The target is an allene oxide cyclase barrel-like domain-containing protein from Comamonadaceae.

Target sequence: MADPLNVQATMVPKEQIKLDFKDGSGHFVLMVRREGTAAGTGLLDGTQIVEFGRHDIIPGVAGDPSGYLVATKGEGNVAYIKWTVRAIFLPGKDGKPELNDNGFWEVVSGTGTFKGLKGAGTLHIKSANPTDRIFILDGQLASQ

Starting minibinder sequence: DEIEEYRREIRELDRELEELQRKIAEASGGDEEEAEELAEEAQEVYQEINEVQAKLRMAEIREQ

Modelled complex:
Amino acid sequence: MADPLNVQATMVPKEQIKLDFKDGSGHFVLMVRREGTAAGTGLLDGTQIVEFGRHDIIPGVAGDPSGYLVATKGEGNVAYIKWTVRAIFLPGKDGKPELNDNGFWEVVSGTGTFKGLKGAGTLHIKSANPTDRIFILDGQLASQ
Amino acid sequence: DEIEEYRREIRELDRELEELQRKIAEASGGDEEEAEELAEEAQEVYQEINEVQAKLRMAEIREQ
């Protein structure tokens, strides 16, 4: 049976390594570990979330961020989630390029109460401030 | 089959998004009203791609 998942987590960076291209493009690759807590509806509500992300973006042009989320609920209960984003830039109301940061997520595997967990859905990433991101996950989870 | 239908839909939406981005680039700096209308359309196509990809993933999971 598939159950709805609708959660978000404000993700705070803990470690990062950034490559800035020196070709004038502004292209960067940010390798980051962020932490947060999921809140909303569904099986992952209340879990501690760790992002392992690679944010590869050419500002004003495009990007293809990707990574993992590790959701933990108490001792021994872990869900591993893979995510990808196609970042695009479209003109906003003022005509300037505006980032659109959407993609999808999928459960890879789990342990403990998450053993056999499957699921997929949409991912939306938006800024909470210059460094923190809000990961919004919507979709379905199912136990096999 | 449902999986192939989703894959076909994604391919069509990808082509549509690429064409819209090209048209936006052509309209930018000239017809700003056209560029804004095209950007709104592109946003809708972009969101639909994500929704169909999620449905495709769920369908693939059910087949495994």
């Amino acid at each position: 049976m598939a159950d709805p998942l609708n959660v978000q987590a404000t993700m705070v960076p803990k470690e990062q390594i950034k490559l800035d291209f020196k070709d004038g493009s502004g292209h960067f690759v940010l390798m980051v570990r962020r932490e947060g807590t999921a809140a909303g509806t569904g099986l992952l509500d209340g879990t501690q979330i760790v992002e392992f992300g690679r944010h590869d973006i050419i500002p004003g042009v495009a990007g293809d961020p990707s990574g993992y989320l590790v959701a933990t609920k108490g001792e021994g209960n872990v869900a591993y989630i893979k995510w990808t984003v196609r970042a695009i830039f479209l003109p906003g109301k003022d005509g300037k390029p505006e980032l659109n940061d959407n993609g999808f997520w999928e459960v890879v595997s789990g342990t403990g109460t998450f053993k056999g967990l499957k699921g997929a859905g949409t991912l939306h990433i938006k800024s909470a401030n210059p460094t923190d991101r809000i990961f919004i996950l919507d979709g379905q989870l199912a136990s096999q | 089959d449902e999986i192939e239908e989703y894959r076909r839909e994604i391919r069509e939406l990808d082509r549509e998004l690429e064409e819209l981005q090209r048209k936006i680039a052509e309209a930018s700096g000239g017809d700003e009203e056209e560029a804004e209308e095209l950007a709104e359309e592109a946003q809708e196509v972009y969101q639909e791609i994500n929704e169909v990809q999620a449905k495709l993933r769920m369908a693939e999971i059910r087949e495994q």

Every structure and binding outcome here comes from prediction rather than measurement.

Problem: Does a candidate with Q to H at position 53 and R to K at position 57 enhance binding to the target?

Solution: Yes, it greatly enhances predicted binding and becomes the parent sequence. On the binder's second helix, H53 keeps glutamine's contact with target F104. K57 preserves the salt bridge to target E106 but leaves F104 to lie against E106 and A120. Binder Q64 also gains a hydrogen bond to target K118. Neither replacement can be credited alone.

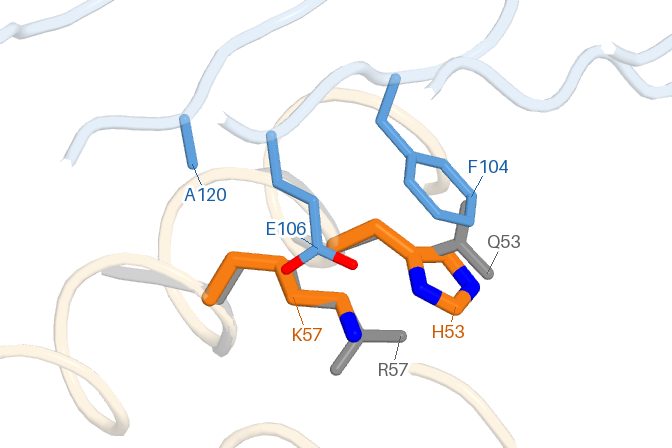
R to K at 57 and Q to H at 53, with old side chains gray, new ones orange and target F104, E106 and A120 blue. Throughout, dashed lines are the polar contacts of just the one model drawn; some don't hold up in repeat predictions, and the text doesn't count them.

Problem: What do A to L at position 39 and Q to V at position 43 do to affinity?

Solution: They reduce predicted affinity, so the parent sequence stays. On the second helix, residue 39 moves from target P91 to L90. V43 only grazes L90, and its side chain cannot make glutamine's hydrogen bond to target N100. Binder A42 loses L90 too.

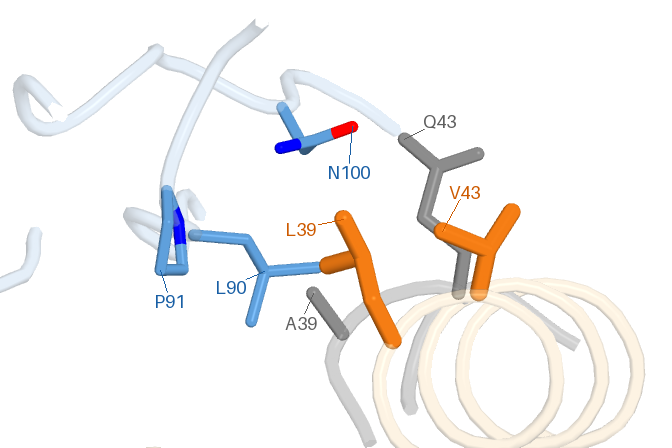
A to L at 39 and Q to V at 43, beside target L90, P91 and N100.

Problem: Is complex formation favoured or disfavoured by Y to W at position 46, Q to N at position 47 and N to D at position 50?

Solution: Strongly disfavoured in the prediction, which cannot place this candidate reliably. In the parent sequence, Y46 hydrogen-bonds from mid-helix to the backbone of target R86, N100 and N102, while binder N50 rests against target N102 and G103. Disturbing this cluster may be the cost.

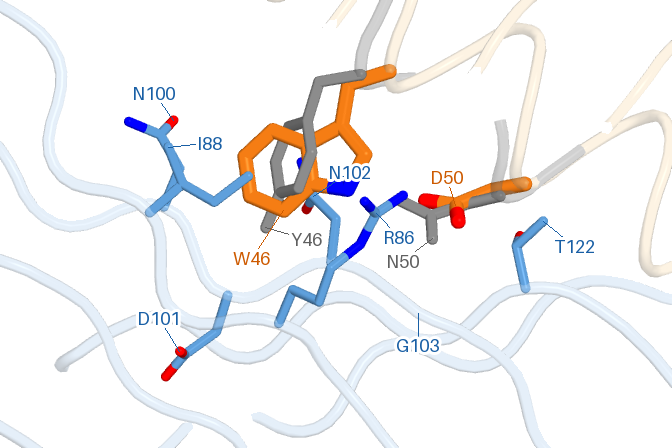
Y to W at 46 and N to D at 50, near target R86, N100, N102 and G103.

Problem: Do D to Q at position 14 and I to A at position 61 reduce the binder's affinity?

Solution: Yes, predicted affinity falls sharply, and no trustworthy complex emerges. Glutamine lacks the charge for the first helix's salt bridge to target R86, and alanine offers less surface than isoleucine to target K118 and G119. Either loss could matter.

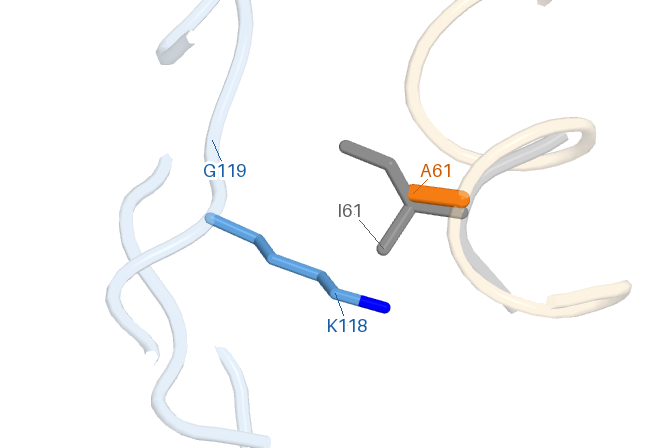
I to A at 61, overlaid on the parent sequence's pose beside target K118 and G119.

Problem: Does the candidate with A to W at position 54 and K to E at position 57 enhance binding?

Solution: No, it greatly reduces predicted binding, and its placement is uncertain. Binder A54 sits against target G121, where tryptophan may not fit. Glutamate at 57 would also face target E106, presumably exchanging attraction for repulsion.

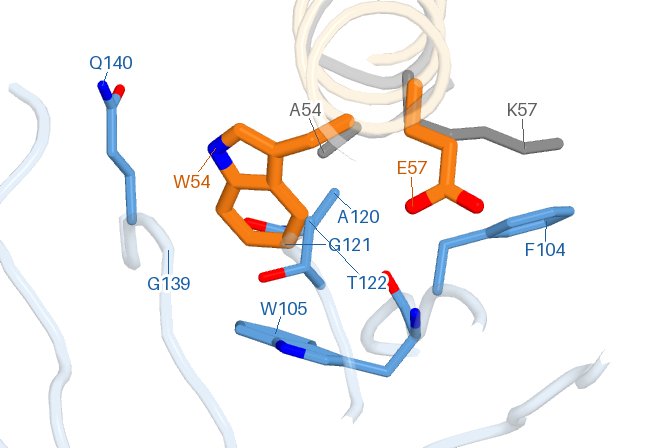
A to W at 54 and K to E at 57, overlaid on the parent sequence's pose near target F104, A120 and G121.

Problem: What do A to Y at position 54 and I to S at position 61 do to affinity?

Solution: They reduce predicted affinity severely, again without a dependable structure. A large ring may crowd the target strand at G121, while small, polar serine probably sacrifices isoleucine's packing against target K118 and G119.

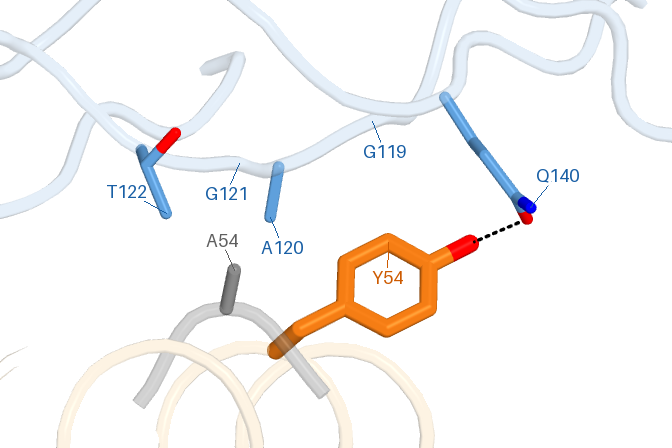
A to Y at 54, beside target A120, G121 and T122.

Problem: Is complex formation favoured or disfavoured by Q to R at both positions 21 and 47?

Solution: Disfavoured, as modelled. On the first helix, Q21 brushes target I88, and R21 adds only glancing contacts with target V61 and L90. On the second, residue 47 loses its faint contact with target N102. These marginal changes do not clearly explain the decline.

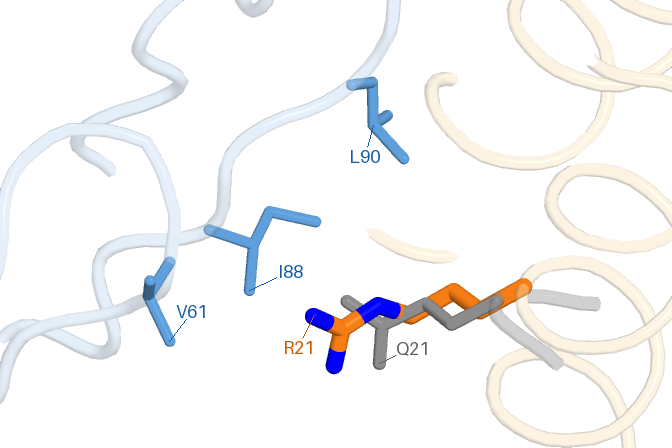
Q to R at 21, near target V61, I88 and L90.

Problem: Do A to V at position 39, A to E at position 42 and E to R at position 51 reduce affinity?

Solution: Yes, computed affinity decreases. Residue 39 trades target P91 for L90, residue 42 loses L90, and residue 51 still just skims target T122. A carboxylate may suit that nonpolar patch poorly. Despite some new packing elsewhere, the binder loses its salt bridge to target R86 and its Q43 hydrogen bond to target N100.

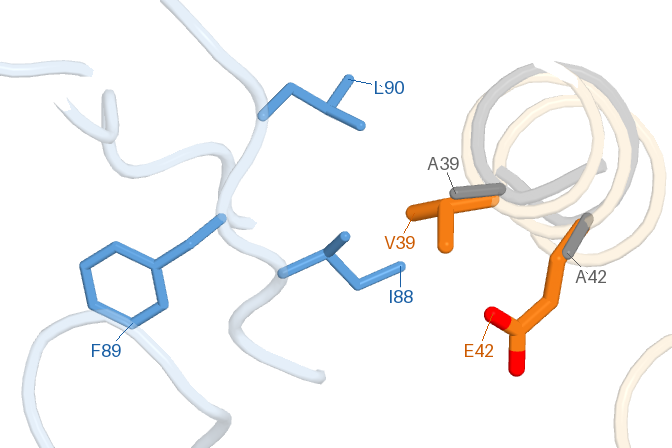
A to V at 39 and A to E at 42 near target I88, F89 and L90, with the old binder overlaid on the new pose.

Problem: Does the candidate with E to A at position 36 and Q to L at position 43 enhance binding?

Solution: Yes, it enhances predicted binding and becomes the parent sequence. L43 gives up the hydrogen bond to target N100 but stays against L90, plausibly a better hydrophobic match. Earlier in that helix, E36 only grazes target K93, and A36 has no stable partner. Their separate contributions are unknown.

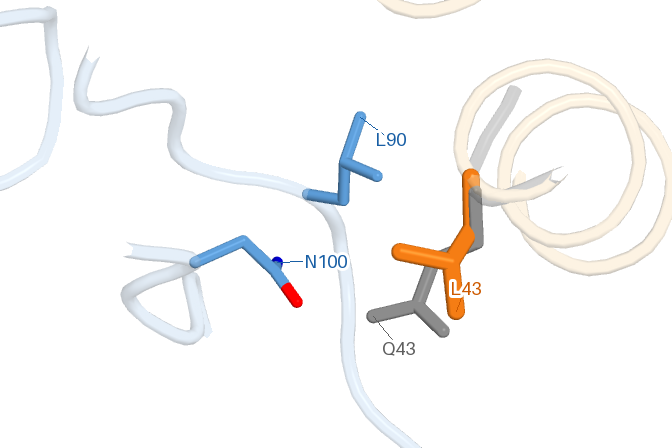
Q to L at 43, beside target L90 and N100.

Problem: What do I to V at position 24 and A to K at position 54 do to affinity?

Solution: They greatly reduce predicted affinity. Yet residue 24, on the first helix, still meets target P91, and residue 54 still meets target G121, so the contacts offer little explanation. Confining a long, charged lysine against the strand may be costly.

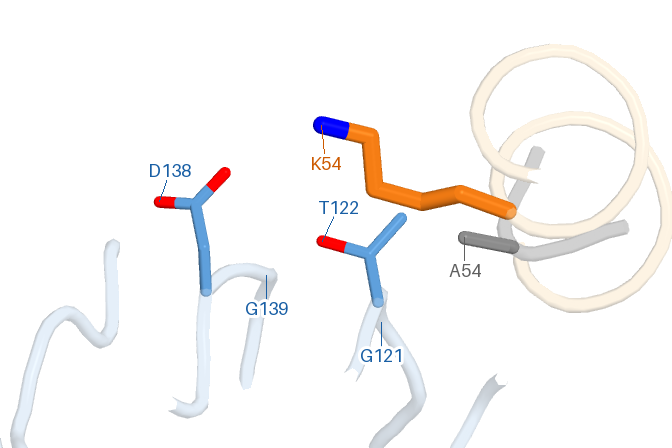
A to K at 54, near target G121, T122, D138 and G139.

Problem: Is complex formation favoured or disfavoured by D to E at position 14 and A to M at position 42?

Solution: Disfavoured in the prediction, and the binder shifts. Residue 42 moves from target L90 to I88. E14 loses the salt bridge to target R86, and binder Y46 loses its hydrogen bond to that residue's backbone. Keeping a charge does not guarantee keeping its pairing.

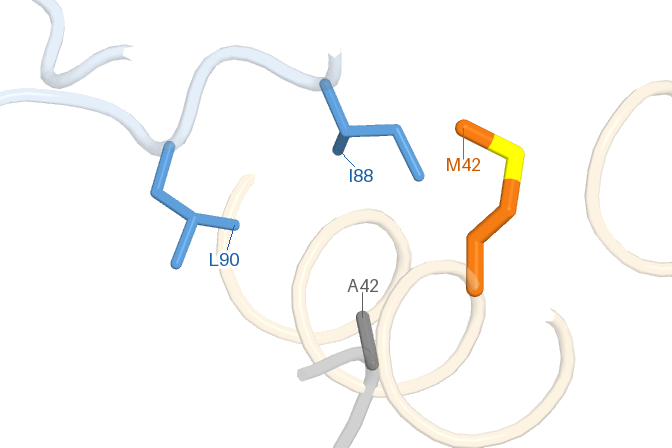
A to M at 42, beside target I88 and L90.

Problem: Do L to F at position 17 and I to D at position 61 reduce affinity?

Solution: Yes, modelled affinity drops steeply. On the first helix, residue 17 exchanges a faint contact with target R86 for packing against I88. D61 keeps target K118 but loses G119 and forms no salt bridge. Together with the alanine and serine candidates, this suggests that position 61 needs nonpolar bulk.

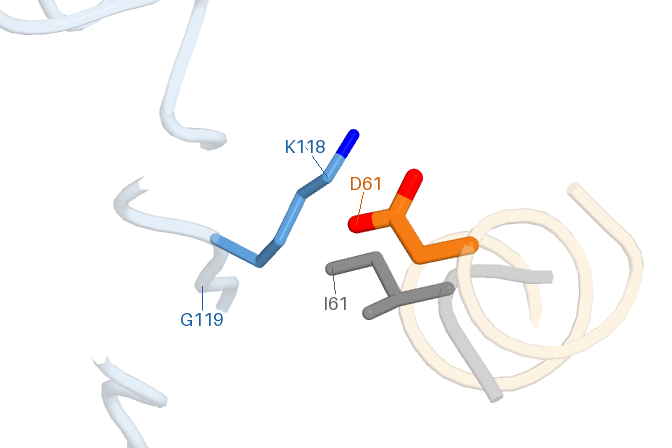
I to D at 61, beside target K118 and G119.

Problem: Does the candidate with Y to M at position 46 and K to R at position 57 enhance binding?

Solution: No, it reduces predicted binding. M46 still lies against target I88 and N102 but makes none of tyrosine's hydrogen bonds to the target backbone. R57 keeps lysine's contacts, including the salt bridge to target E106, so position 46 is the likelier cause.

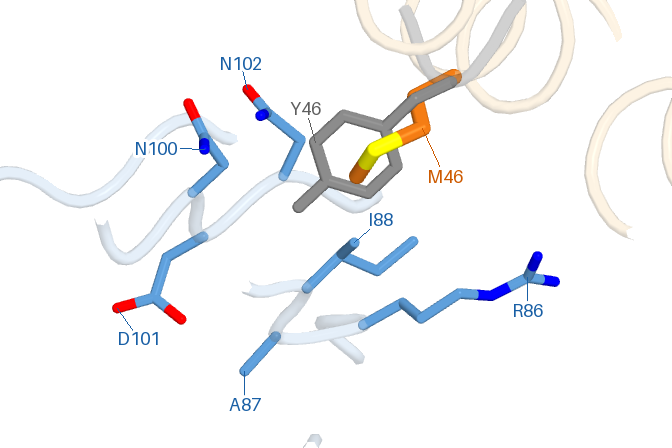
Y to M at 46, near target R86, I88, N100 and N102.

Problem: What do A to K at position 42, Y to N at position 46 and A to V at position 54 do to affinity?

Solution: They raise predicted affinity, and all three enter the parent sequence. Residue 42 moves from target L90 to I88. N46, though smaller than tyrosine, hydrogen-bonds to target R86 and the N102 backbone, which binder N50 now bonds to as well. V54 covers target A120 besides G121, suggesting room for modest growth. The credit cannot be divided.

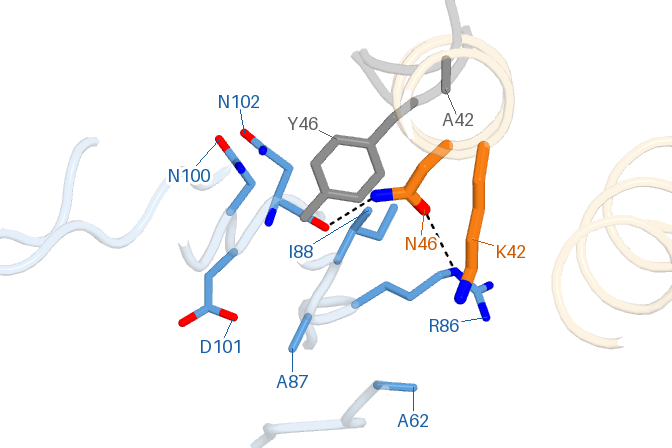
Y to N at 46 and A to K at 42, near target R86, I88 and N102.

Problem: Is complex formation favoured or disfavoured by L to F at position 17 and K to Q at position 42?

Solution: Neither; predicted formation is about the same, and the parent sequence stays. Q42 keeps lysine's contact with target I88, so a positive charge seems dispensable here. F17 settles against target R86 and I88, perhaps offsetting the lost hydrogen bond from binder N46 to R86.

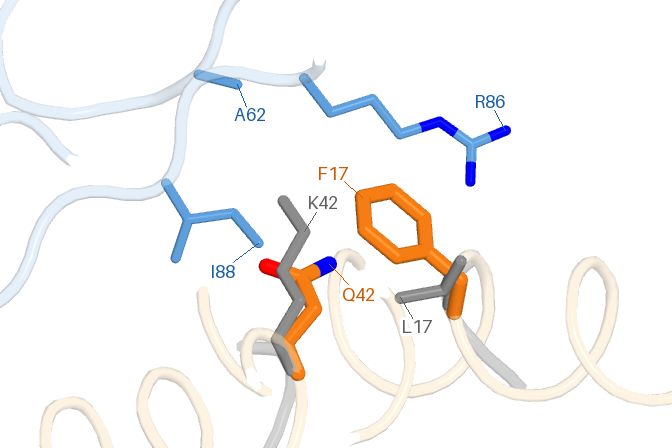
K to Q at 42 and L to F at 17, near target A62, R86 and I88.

Problem: Do A to L at position 39 and K to R at position 42 reduce affinity?

Solution: Yes, affinity is expected to decrease. Residue 39 still skims target I88, F89 and L90, and residue 42 still rests on I88. However, binder D14 loses its salt bridge to target R86, and binder A36 loses target P91. The larger side chains may disturb how the helices sit.

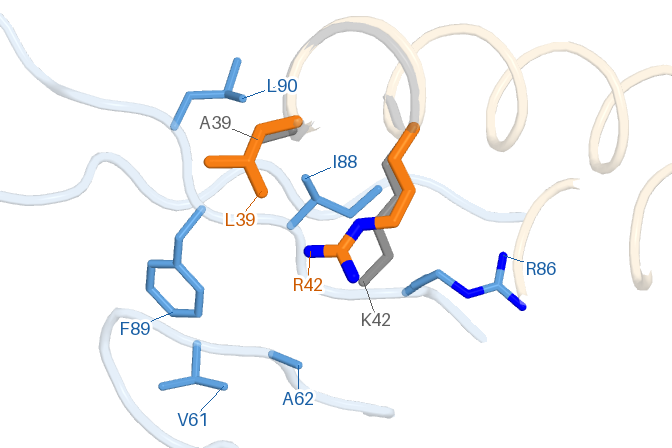
K to R at 42 and A to L at 39, near target R86, I88, F89 and L90.

Problem: Does the candidate with K to R at position 57 and M to Y at position 58 enhance binding?

Solution: No, predicted binding is essentially unaltered, and neither replacement is kept. R57 pairs with target E106 as lysine does. M58 lies against target G119 and Q140, whereas Y58 hydrogen-bonds to the backbone of A120 and Q140. Such bonds may merely repay the cost of displacing water.

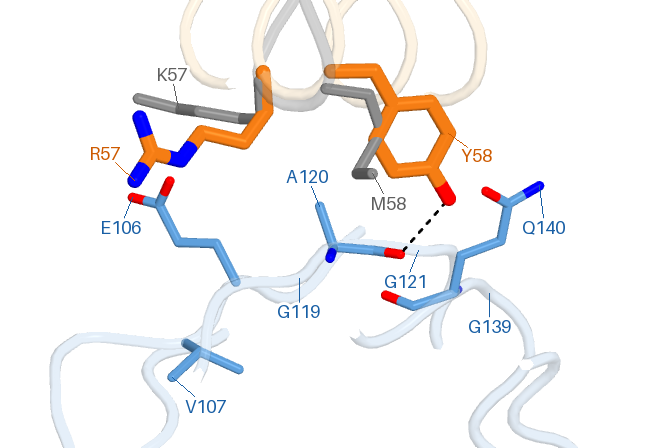
M to Y at 58 and K to R at 57, near target E106, G119, A120 and Q140.

Problem: What do L to V at position 43 and Q to M at position 64 do to affinity?

Solution: They leave predicted affinity about where it is, so the parent sequence stays. V43 adds target L90 and N100 to leucine's contact with I88, while the binder's terminal residue loses its light touch on target K118. Touching more residues need not improve a design.

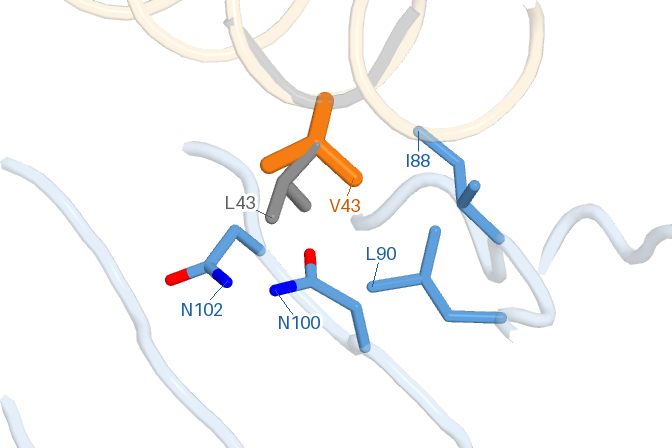
L to V at 43, near target I88, L90, N100 and N102.

The best design overall carries A36, K42, L43, N46, H53, V54 and K57. Its interface is confidently modelled, and it is predicted to bind far better than the starting design.

Final sequence: DEIEEYRREIRELDRELEELQRKIAEASGGDEEEAAELAEEKLEVNQEINEVHVKLKMAEIREQ

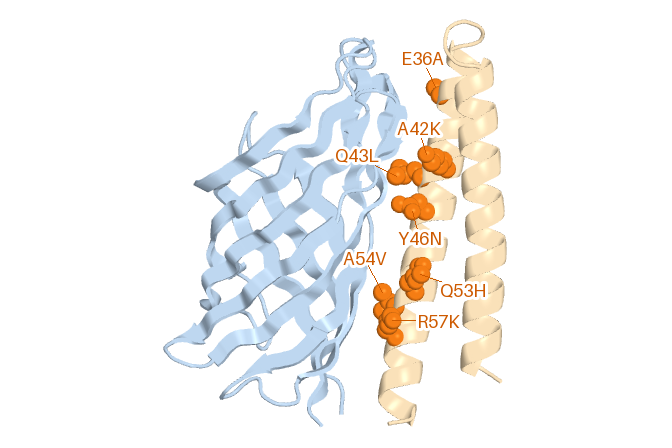
The final complex, with the target pale blue, the binder pale orange and side chains that differ from the start as orange spheres.

What, then, does this target want? The predictions favour a helix laid along its strands, with salt bridges from binder D14 to target R86 and from lysine or arginine at 57 to target E106. In the middle, they favour side chains that hydrogen-bond to the target backbone around N102: asparagine or tyrosine at 46, and asparagine at 50.

Packing supplies the rest. Leucine or valine at 43 and lysine or glutamine at 42 suit target I88 in the final setting, while binder A36 and E40 meet target P91 and L90. Binder H53 covers target F104, a compact valine or alanine at 54 faces target G121, and binder M58 and I61 lie around target G119.

Because the replacements come in groups, the warnings are inferences. The predictions disfavour candidates that enlarge A39, replace D14, put tryptophan or methionine at 46, place a bulky or charged residue at 54, reverse the charge at 57, or make position 61 small or polar.